Design review of a nanobody against a KANL3/Tex30 hydrolase-like protein

A tryptophan on one of the target's helices is the most distinctive residue of this site, which also takes in a strongly acidic helical stretch and several loops of mixed polar and nonpolar character. The target was a KANL3/Tex30 alpha/beta hydrolase-like domain-containing protein from Candidatus Woesebacteria, possibly a single domain of it, and the binder was a nanobody. All structures and binding outcomes described here came from computation, and none was measured.

Target sequence: MNLILLGGNGVDNKDWIEEIELILKPYFKSTQIQYYDHWKSGTELINLNKEVDKLIKNINLKAKYIIFAKSVGSLVATKAIFDEKILPIKCFFVGVPVHWAYKHNFDINKWFKNLKVPLTIIQHTNDPITSAKELKIFLKAEGVINYNLVEWPGNDHFYKELDRIKTFVINTAK

Starting nanobody: QVQLQESGGGLVQPGGSLRLSCAASGTTSSVFITGWYRQAPGKERELVASISWRGRLRYAESVEGRFTISRDNVKNTLYLQMNSLKPEDTAMYYCRDSSYDSWGQGTQVTVSS

In silico complex, binder last:
Amino acid sequence: MNLILLGGNGVDNKDWIEEIELILKPYFKSTQIQYYDHWKSGTELINLNKEVDKLIKNINLKAKYIIFAKSVGSLVATKAIFDEKILPIKCFFVGVPVHWAYKHNFDINKWFKNLKVPLTIIQHTNDPITSAKELKIFLKAEGVINYNLVEWPGNDHFYKELDRIKTFVINTAK
Amino acid sequence: QVQLQESGGGLVQPGGSLRLSCAASGTTSSVFITGWYRQAPGKERELVASISWRGRLRYAESVEGRFTISRDNVKNTLYLQMNSLKPEDTAMYYCRDSSYDSWGQGTQVTVSS
Repeated sequence: MNLILLGGNGVDNKDWIEEIELILKPYFKSTQIQYYDHWKSGTELINLNKEVDKLIKNINLKAKYIIFAKSVGSLVATKAIFDEKILPIKCFFVGVPVHWAYKHNFDINKWFKNLKVPLTIIQHTNDPITSAKELKIFLKAEGVINYNLVEWPGNDHFYKELDRIKTFVINTAK
Repeated sequence: QVQLQESGGGLVQPGGSLRLSCAASGTTSSVFITGWYRQAPGKERELVASISWRGRLRYAESVEGRFTISRDNVKNTLYLQMNSLKPEDTAMYYCRDSSYDSWGQGTQVTVSS
């Protein structure tokens, strides 16, 4: 099984996703991080359309793959699925950023609407960007039914529980 | 519930130095201040320097060798030592917290003779 890893917006997410890749690498046939252009240029905000286009060019679409996405990475994944450009076996999302998407005028409702790819989502109870309760309401409102929302205690959007995330992904990637 | 406050900006001559500070107040238990950004008039906000969870340092090419980022994890305070300042460094400087995806109000740095 190939694993595609998509980080969040800020450059600190580059280090976060690299640590996740390092600890997951032994359990997958291949692992691949998408390195966002704005992490290199130093500008603040992801160019979502360009990153979706880059993702398609850089992955082996003929192989079976799982997407692991942090925060904004879930927008890259769901937009690519919505555009019918990728079809992963399943997705793991950590910290889905509904209100951040609204703040930056990303059409997250459209991309999640009736999404059928199996989702497992880890969300902190009191994630300041989107709480676990708010996320459950969002998923129901957008008709997403094929999901498992895993709520963990917490009040941040950083998700420092890397070993716990690893164990959960390994046990549920079957 | 997290408030970030930048300080230490001001007017300085070319070649001068300033030290910026960014402090957190409010609910600070999970605060993780990771970076300095700047915005000059008519430009996009850009990364100046960052420090990762594991202490890895990053600098914009234009400031490398002149600026030093540091963090006091006990106080949740981020610092930027700016040496050999140039007119091109004139901008509003912001700090950013990664845990709450929040920004300070900014502190102005003006480098002029």

Numbering runs sequentially along each chain rather than by an antibody scheme. At the start, the binder's CDR2 arginines, Arg54, Arg56 and Arg58, formed salt bridges along the target's Asp15, Glu18 and Glu19, while its Arg96 paired with target Asp12. The binder's Phe32 and Trp53 lay against target Phe158, and its framework met target Val11, Gly42 and Glu44. Each trial was built on the current lead, initially this design, and compared with it.

Trial 1 made the edit S99E in CDR3, and the predicted effect was negative. The binder's Ser99 had formed a backbone-to-backbone hydrogen bond with target His157. Glutamate still bonded to that backbone and packed against target Asp156, His157 and Phe158, but it brought a negative charge close to Asp156. The binder's Arg96 also lost its salt bridge to target Asp12. Repulsion and the lost pairing probably outweighed the added packing, and the edit was dropped.

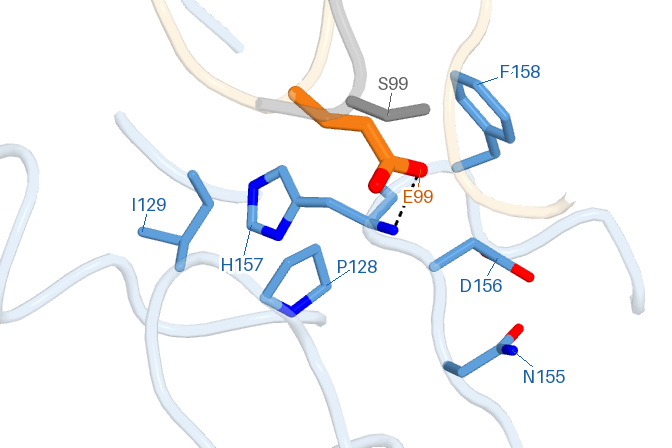
S99E near target Asp156, His157 and Phe158, with the old binder laid onto the new pose; in the close-ups the old side chain is gray, the new one orange and target residues blue. These views use one predicted model apiece and draw its polar contacts as dashes; some don't hold up in repeat predictions, and the text doesn't count them.

Trial 2 combined R54F in CDR2 with D101T in CDR3, and came out far behind in the prediction. No reliable binding pose emerged, so there were no new contacts to inspect. The binder's Arg54 had formed a salt bridge with target Glu19, which phenylalanine cannot do, and its Asp101 had hydrogen-bonded to target Trp100. Either loss could have mattered, and neither edit was kept.

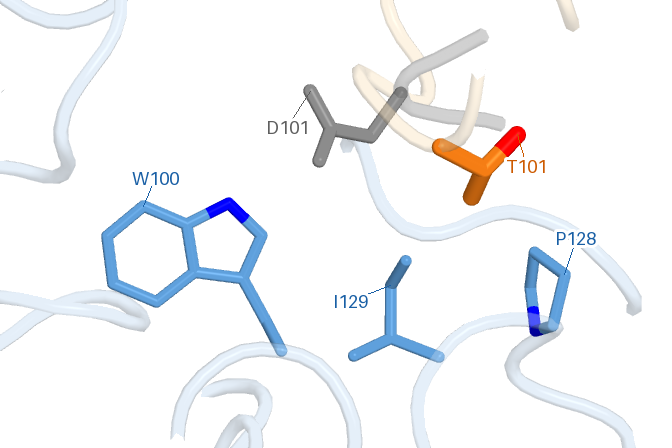
D101T near target Trp100, Pro128 and Ile129, with the variant laid onto the earlier design's pose.

With S99N and Y100T, adjacent CDR3 edits in trial 3, the modelled interface improved. Asparagine bonded to the backbone of target His157 and added packing against Asp156 and Phe158, much as glutamate had but without the charge. Threonine kept the contact that the binder's Tyr100 had made with target Pro128, so that contact did not require a ring. CDR2 also picked up contacts with target Asp15 and Trp16. The credit could not be divided between the edits, and both entered the current lead.

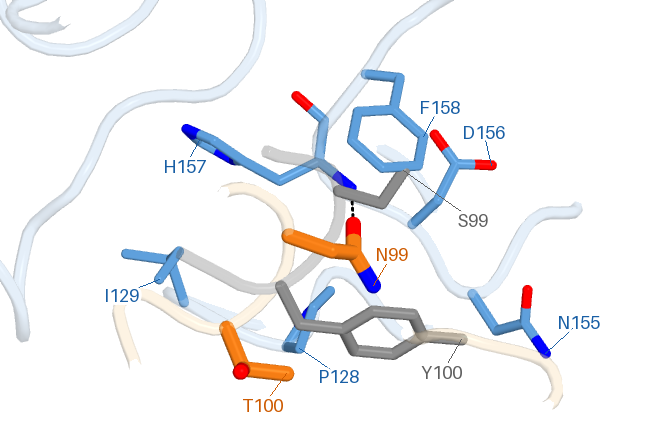
S99N and Y100T beside target Pro128, Asp156, His157 and Phe158.

Trial 4 paired S50G in CDR2 with R96F in CDR3. The predicted effect was strongly negative, and the nanobody could not be placed with confidence. Its Ser50 had only grazed target Val11, whereas its Arg96 had formed a salt bridge with target Asp12. Leaving that carboxylate facing a nonpolar ring was a plausible cause, although glycine might also have loosened the binder's backbone. Both edits were discarded.

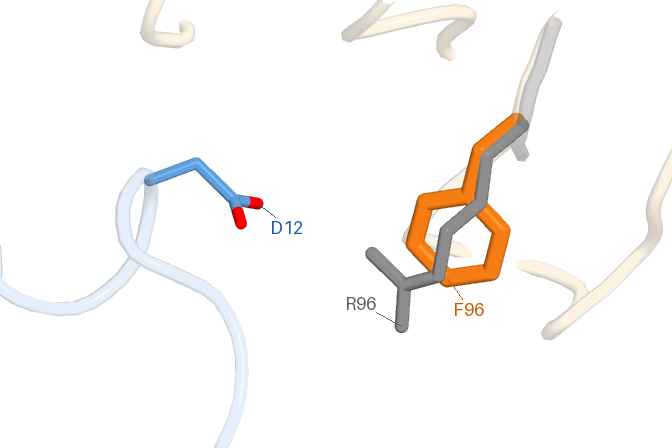
R96F and target Asp12, with the variant laid onto the earlier design's pose.

In trial 5 the CDR3 edit N99Y came out ahead in the prediction. Like asparagine, tyrosine packed against target Asp156 and Phe158 and bonded to the His157 backbone, but it also reached Lys160, adding packing and a hydrogen bond. The binder's Trp53 gained contacts with target Glu19 and Phe158 while leaving Trp16, and its Ser52 let go of target Asp15. The advantage over asparagine may have come from the longer reach or from these shifts around it. This variant became the current lead.

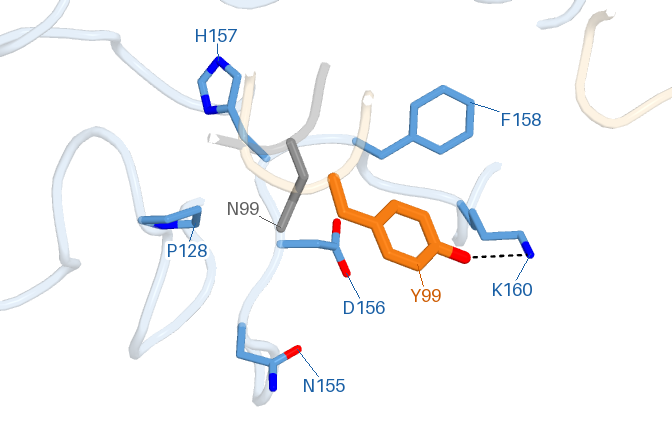
N99Y among target Asp156, His157, Phe158 and Lys160.

Trial 6 introduced Y99S and D101L in CDR3, and the prediction was essentially unchanged. Serine retained only the backbone bond to target His157. Leucine exchanged aspartate's hydrogen bond to target Trp100 for packing against Trp100, Ile129 and His157, a patch with nonpolar surface to offer. A loss and a gain might have cancelled, or both edits might have mattered little. The current lead stayed as it was.

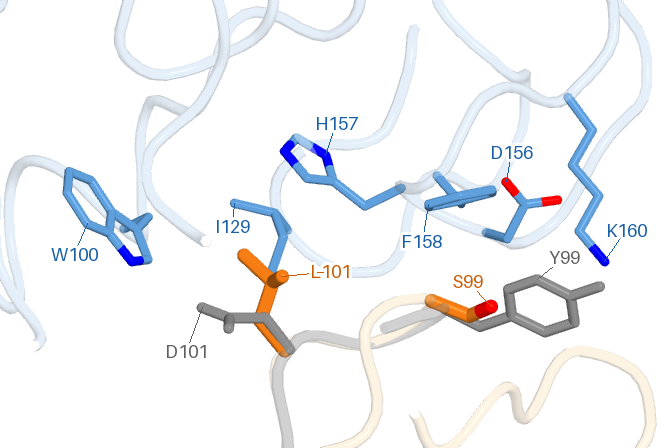
Y99S and D101L with target Trp100, Ile129, His157 and Phe158.

Trial 7 brought together R56G in CDR2 and Y99D and T100W in CDR3, and the modelled interface deteriorated sharply. The prediction settled on no dependable pose. Glycine removed the side chain that had bridged to target Asp15 and Glu18, aspartate put an acid at the position facing target Asp156, and tryptophan added bulk where threonine had met target Pro128. Each was a possible liability, and none was carried forward.

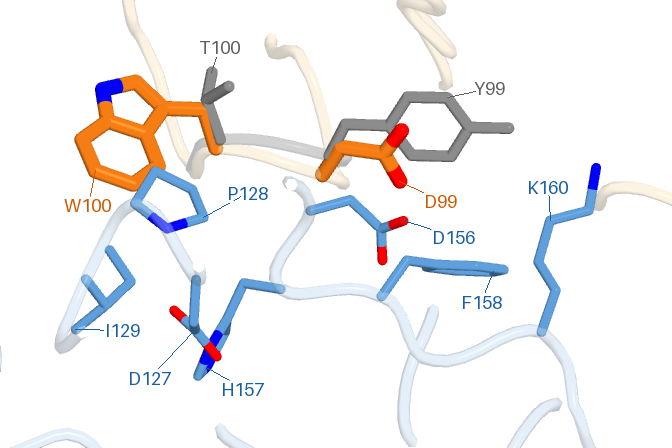
Y99D and T100W near target Pro128, Asp156 and His157, with the variant laid onto the earlier design's pose.

For trial 8, F32L in CDR1 and R54V in CDR2, the predicted effect was negative. The binder's Phe32 had by then lost steady contact with the target, and leucine restored packing against target Phe158. Valine, short and uncharged, gave up arginine's packing and salt bridge with target Glu19. Hydrogen bonds from binder Trp53 to target Glu19 and from binder Asp101 to target Trp100 also disappeared. The abandoned glutamate seemed the likelier cost, and the pair was rejected.

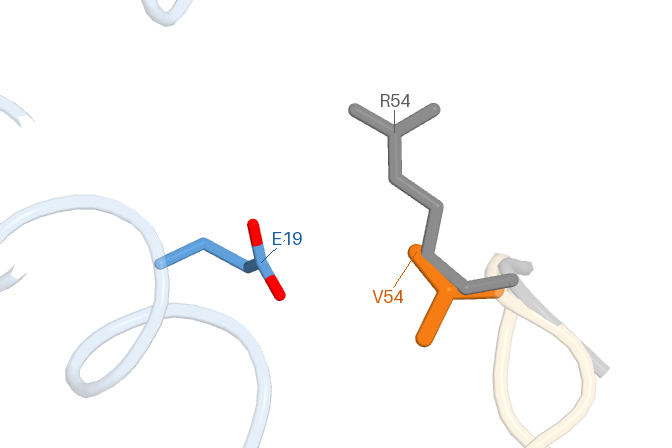
R54V and target Glu19.

Trial 9 tested R54K in CDR2 with R96Y in CDR3 and fell behind in the prediction. Lysine kept the positive charge and still lay against target Glu19, but did not reproduce the salt bridge, and the binder's Trp53 lost its bond to the same residue. Tyrosine only brushed target Asp12, where arginine had formed an ion pair. Arginine's long side chain and broad charged tip may have suited these acids better, though the edits were not separated. Neither was retained.

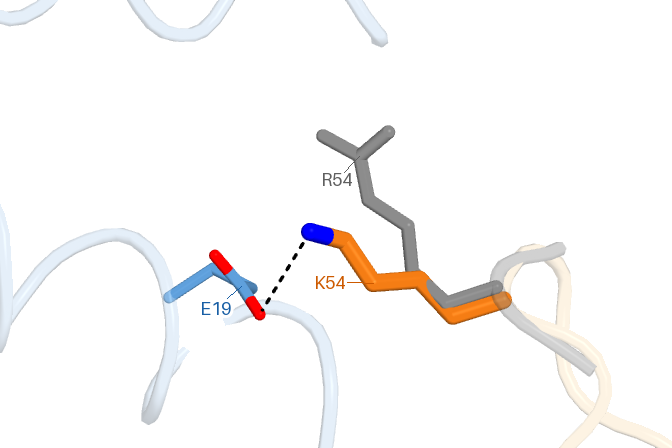
R54K and target Glu19.

Trial 10 combined S29T and F32L in CDR1 with D101L in CDR3, and the predicted effect was positive. Neither serine nor threonine at binder position 29 held a steady contact. Leu32 packed against target Phe158, and Leu101 again replaced the hydrogen bond to target Trp100 with packing on Trp100, Ile129 and His157. Covering more nonpolar surface while keeping the arginines was a reasonable explanation, but no edit was tested alone. All three passed into the current lead.

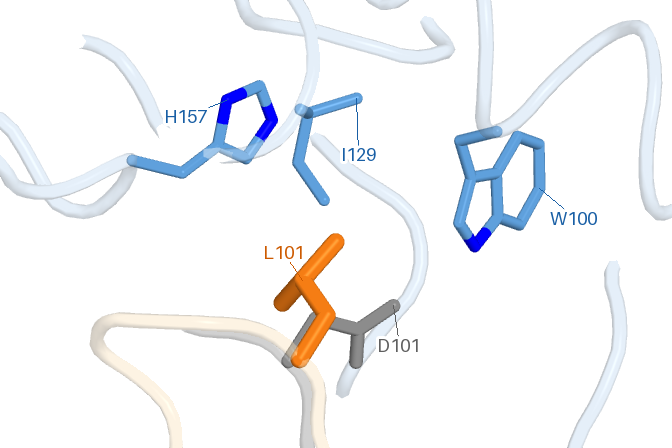
D101L with target Trp100, Ile129 and His157.

After the CDR2 edits R54H and R58Q in trial 11, the modelled interface deteriorated. Histidine packed against target Glu19 but offered a hydrogen bond in place of the salt bridge. The binder's Arg58 had rested on target Val11 and paired with Asp15; glutamine instead bonded to the backbone of target Trp39. Relief from the nearby positive charge of target Lys14, and new contacts from neighboring binder residues to Asp15, apparently did not repay the lost ion pairs. The edits were dropped.

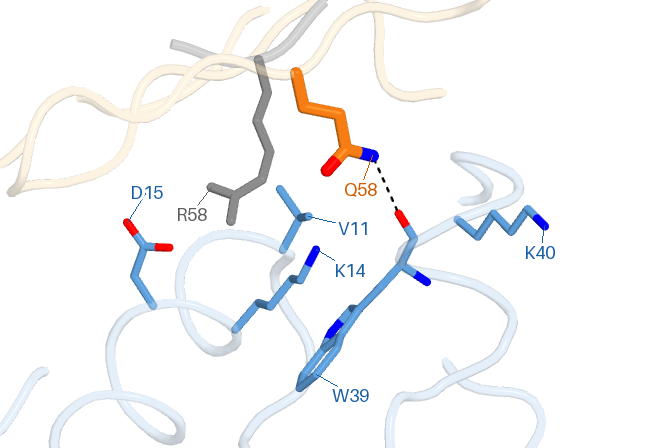
R58Q among target Val11, Lys14, Asp15 and Trp39.

The CDR1 edit T28G, in trial 12, left the prediction about level. Neither threonine nor glycine made a lasting contact with the target, so removing the side chain took nothing evident from the interface. The current lead kept Thr28.

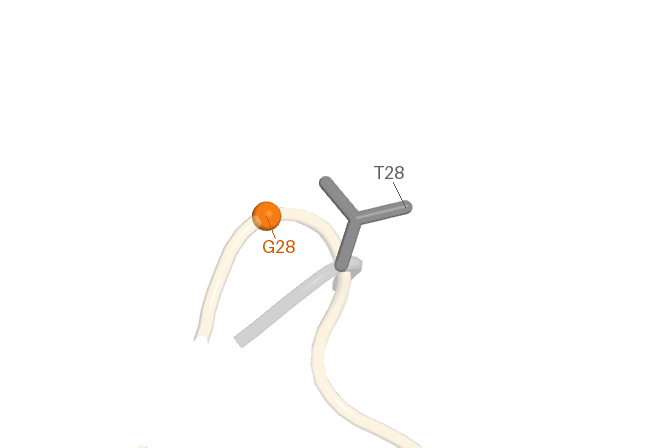
T28G, with no target residue close enough to be drawn.

Trial 13 made R56K and R58Y in CDR2 and T100F in CDR3, and came out well behind in the prediction. Lysine kept the salt bridge to target Glu18 but not to Asp15. Tyrosine packed against target Val11, Asp12 and Lys14 and bonded to the Asp15 backbone, leaving that acid without either arginine partner. Phenylalanine met target Gly10, Glu44 and Trp100 instead of Pro128, while the binder's framework Arg45 lost its hold on Glu44. The ring may have disturbed that anchor, and the new packing did not appear to replace the charge pairs. None of the edits was kept.

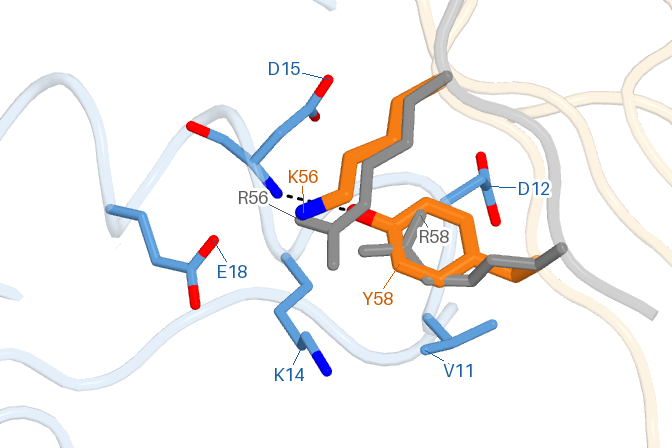
R58Y and R56K beside target Val11, Asp12, Lys14, Asp15 and Glu18.

Trial 14 applied Y99S alone in CDR3, and the predicted effect was neutral. Tyrosine's side-chain contacts with target Asp156, Phe158 and Lys160 vanished, while the backbone bond to His157 remained. In this background the ring appeared dispensable, despite its earlier advantage over asparagine, a difference the contacts did not explain. Tyr99 stayed in the current lead.

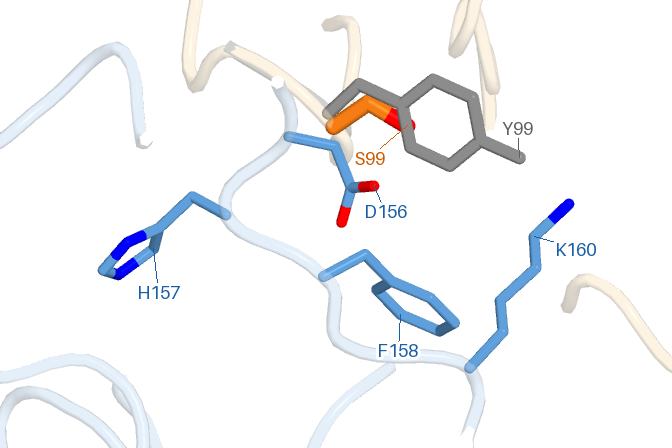
Y99S facing target Asp156, His157, Phe158 and Lys160.

With Y99A at the same position, trial 15 also finished even in the prediction. Alanine has no polar side chain, yet it preserved the hydrogen bond to target His157, because that bond used the main chain. This suggested that backbone placement mattered more here than side-chain packing. The edit was not adopted.

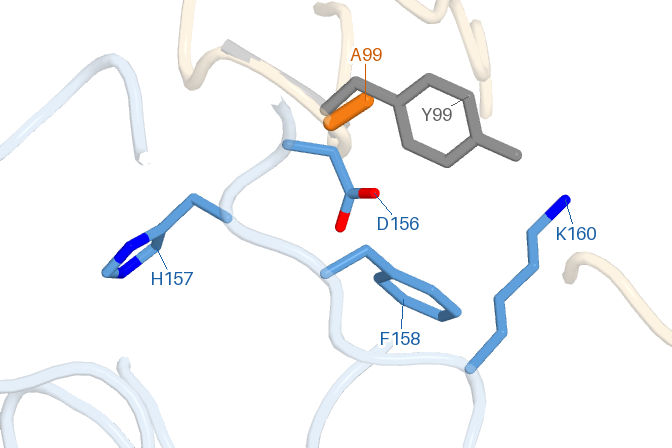
Y99A facing target Asp156, His157, Phe158 and Lys160.

Trial 16 joined T28G, R56K and Y99A, one in each CDR, and the modelled interface held steady. The binder's Gly28 gained a backbone hydrogen bond to target Asn155, and its Ala99 kept the bond to target His157. Lysine, like arginine, sat near target Lys14 and paired with Asp15, but it missed Glu18. Lysine was therefore tolerable here, perhaps because Asp15 remained well partnered. The current lead was unchanged.

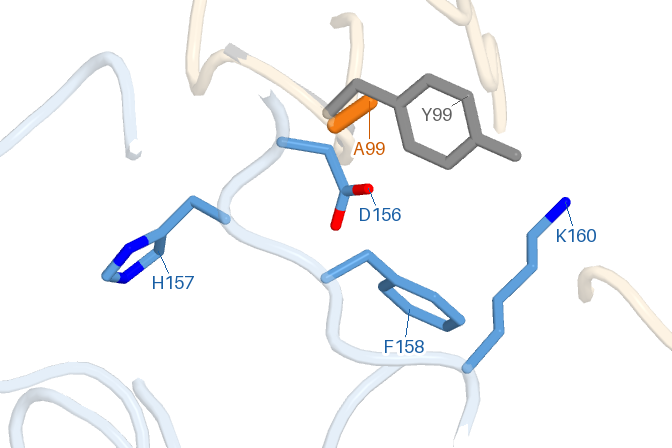
Y99A with target Asp156, His157, Phe158 and Lys160.

Trial 17 used T28G in CDR1 and Y99A in CDR3, again with no appreciable predicted effect. The binder's Gly28 just grazed target Asn155, its Ser30 gained a hydrogen bond to that residue, and its Ala99 held only the backbone bond to target His157. Small polar gains at Asn155 seemed to count for little, and the edits were not taken up.

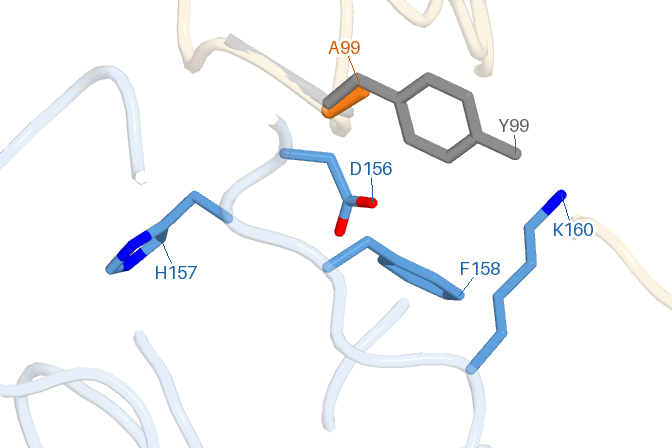
Y99A near target Asp156, His157, Phe158 and Lys160.

Trial 18 made V31P in CDR1, and the prediction stayed about the same. Neither residue touched the target consistently, and the loop apparently accommodated proline's backbone restriction. The current lead kept Val31.

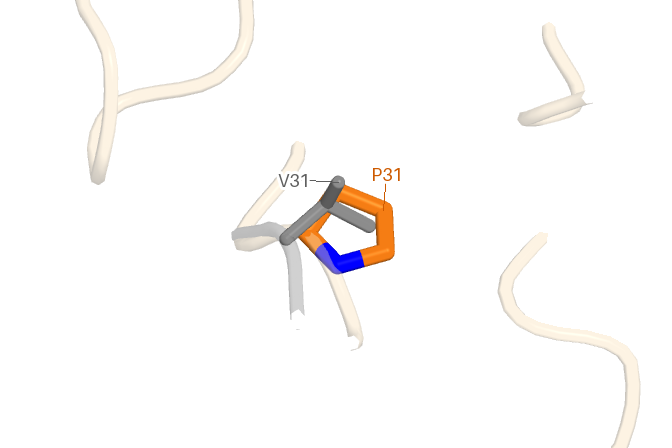
V31P, with no target residue close enough to be drawn.

The best design overall came from trial 10 and carried S29T, F32L, S99Y, Y100T and D101L relative to the start. It came out far ahead of the starting nanobody in the prediction, with a confidently modelled interface.

Final nanobody: QVQLQESGGGLVQPGGSLRLSCAASGTTTSVLITGWYRQAPGKERELVASISWRGRLRYAESVEGRFTISRDNVKNTLYLQMNSLKPEDTAMYYCRDSYTLSWGQGTQVTVSS

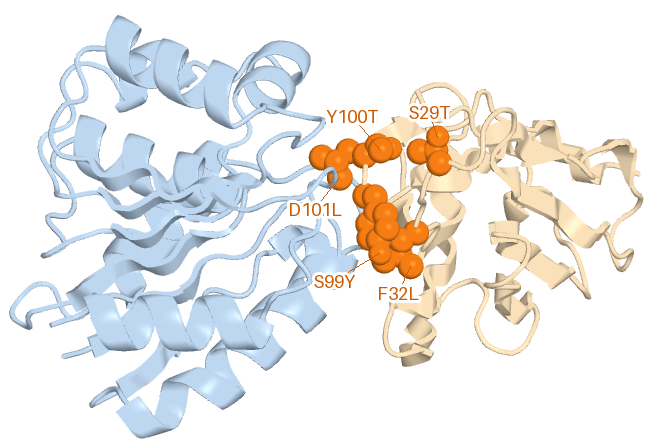
The whole final complex, with the target pale blue, the binder pale orange and side chains that differ from the start shown as orange spheres.

For this target, the predictions favored positive side chains along the acidic helix: binder Arg54 against target Glu19, Arg56 and Arg58 around Asp15 and Glu18, and Arg96, which paired with Asp12 in earlier leads though not in the final model. Every variant that replaced Arg54, Arg58 or Arg96 fell behind, always alongside other edits, while lysine was tolerated at position 56 in one combination. The binder's framework Arg45, Leu47 and Trp103 held target Glu44, Gly42 and Val11, and its Trp53 lay on target Phe158, Lys160 and Leu162; these were never edited.

The predictions also favored, as a set, leucine at binder position 32 against target Phe158 and at position 101 against target Trp100, Ile129 and His157. Position 99 was best served by an uncharged residue keeping the backbone bond to target His157, with tyrosine, serine and alanine comparable. Compact threonine suited position 100 beside target Pro128, and positions 28 and 31 had room for change. The predictions argued against an acid facing target Asp156, against trading salt bridges for neutral contacts and, less certainly, against a bulky ring at binder position 100.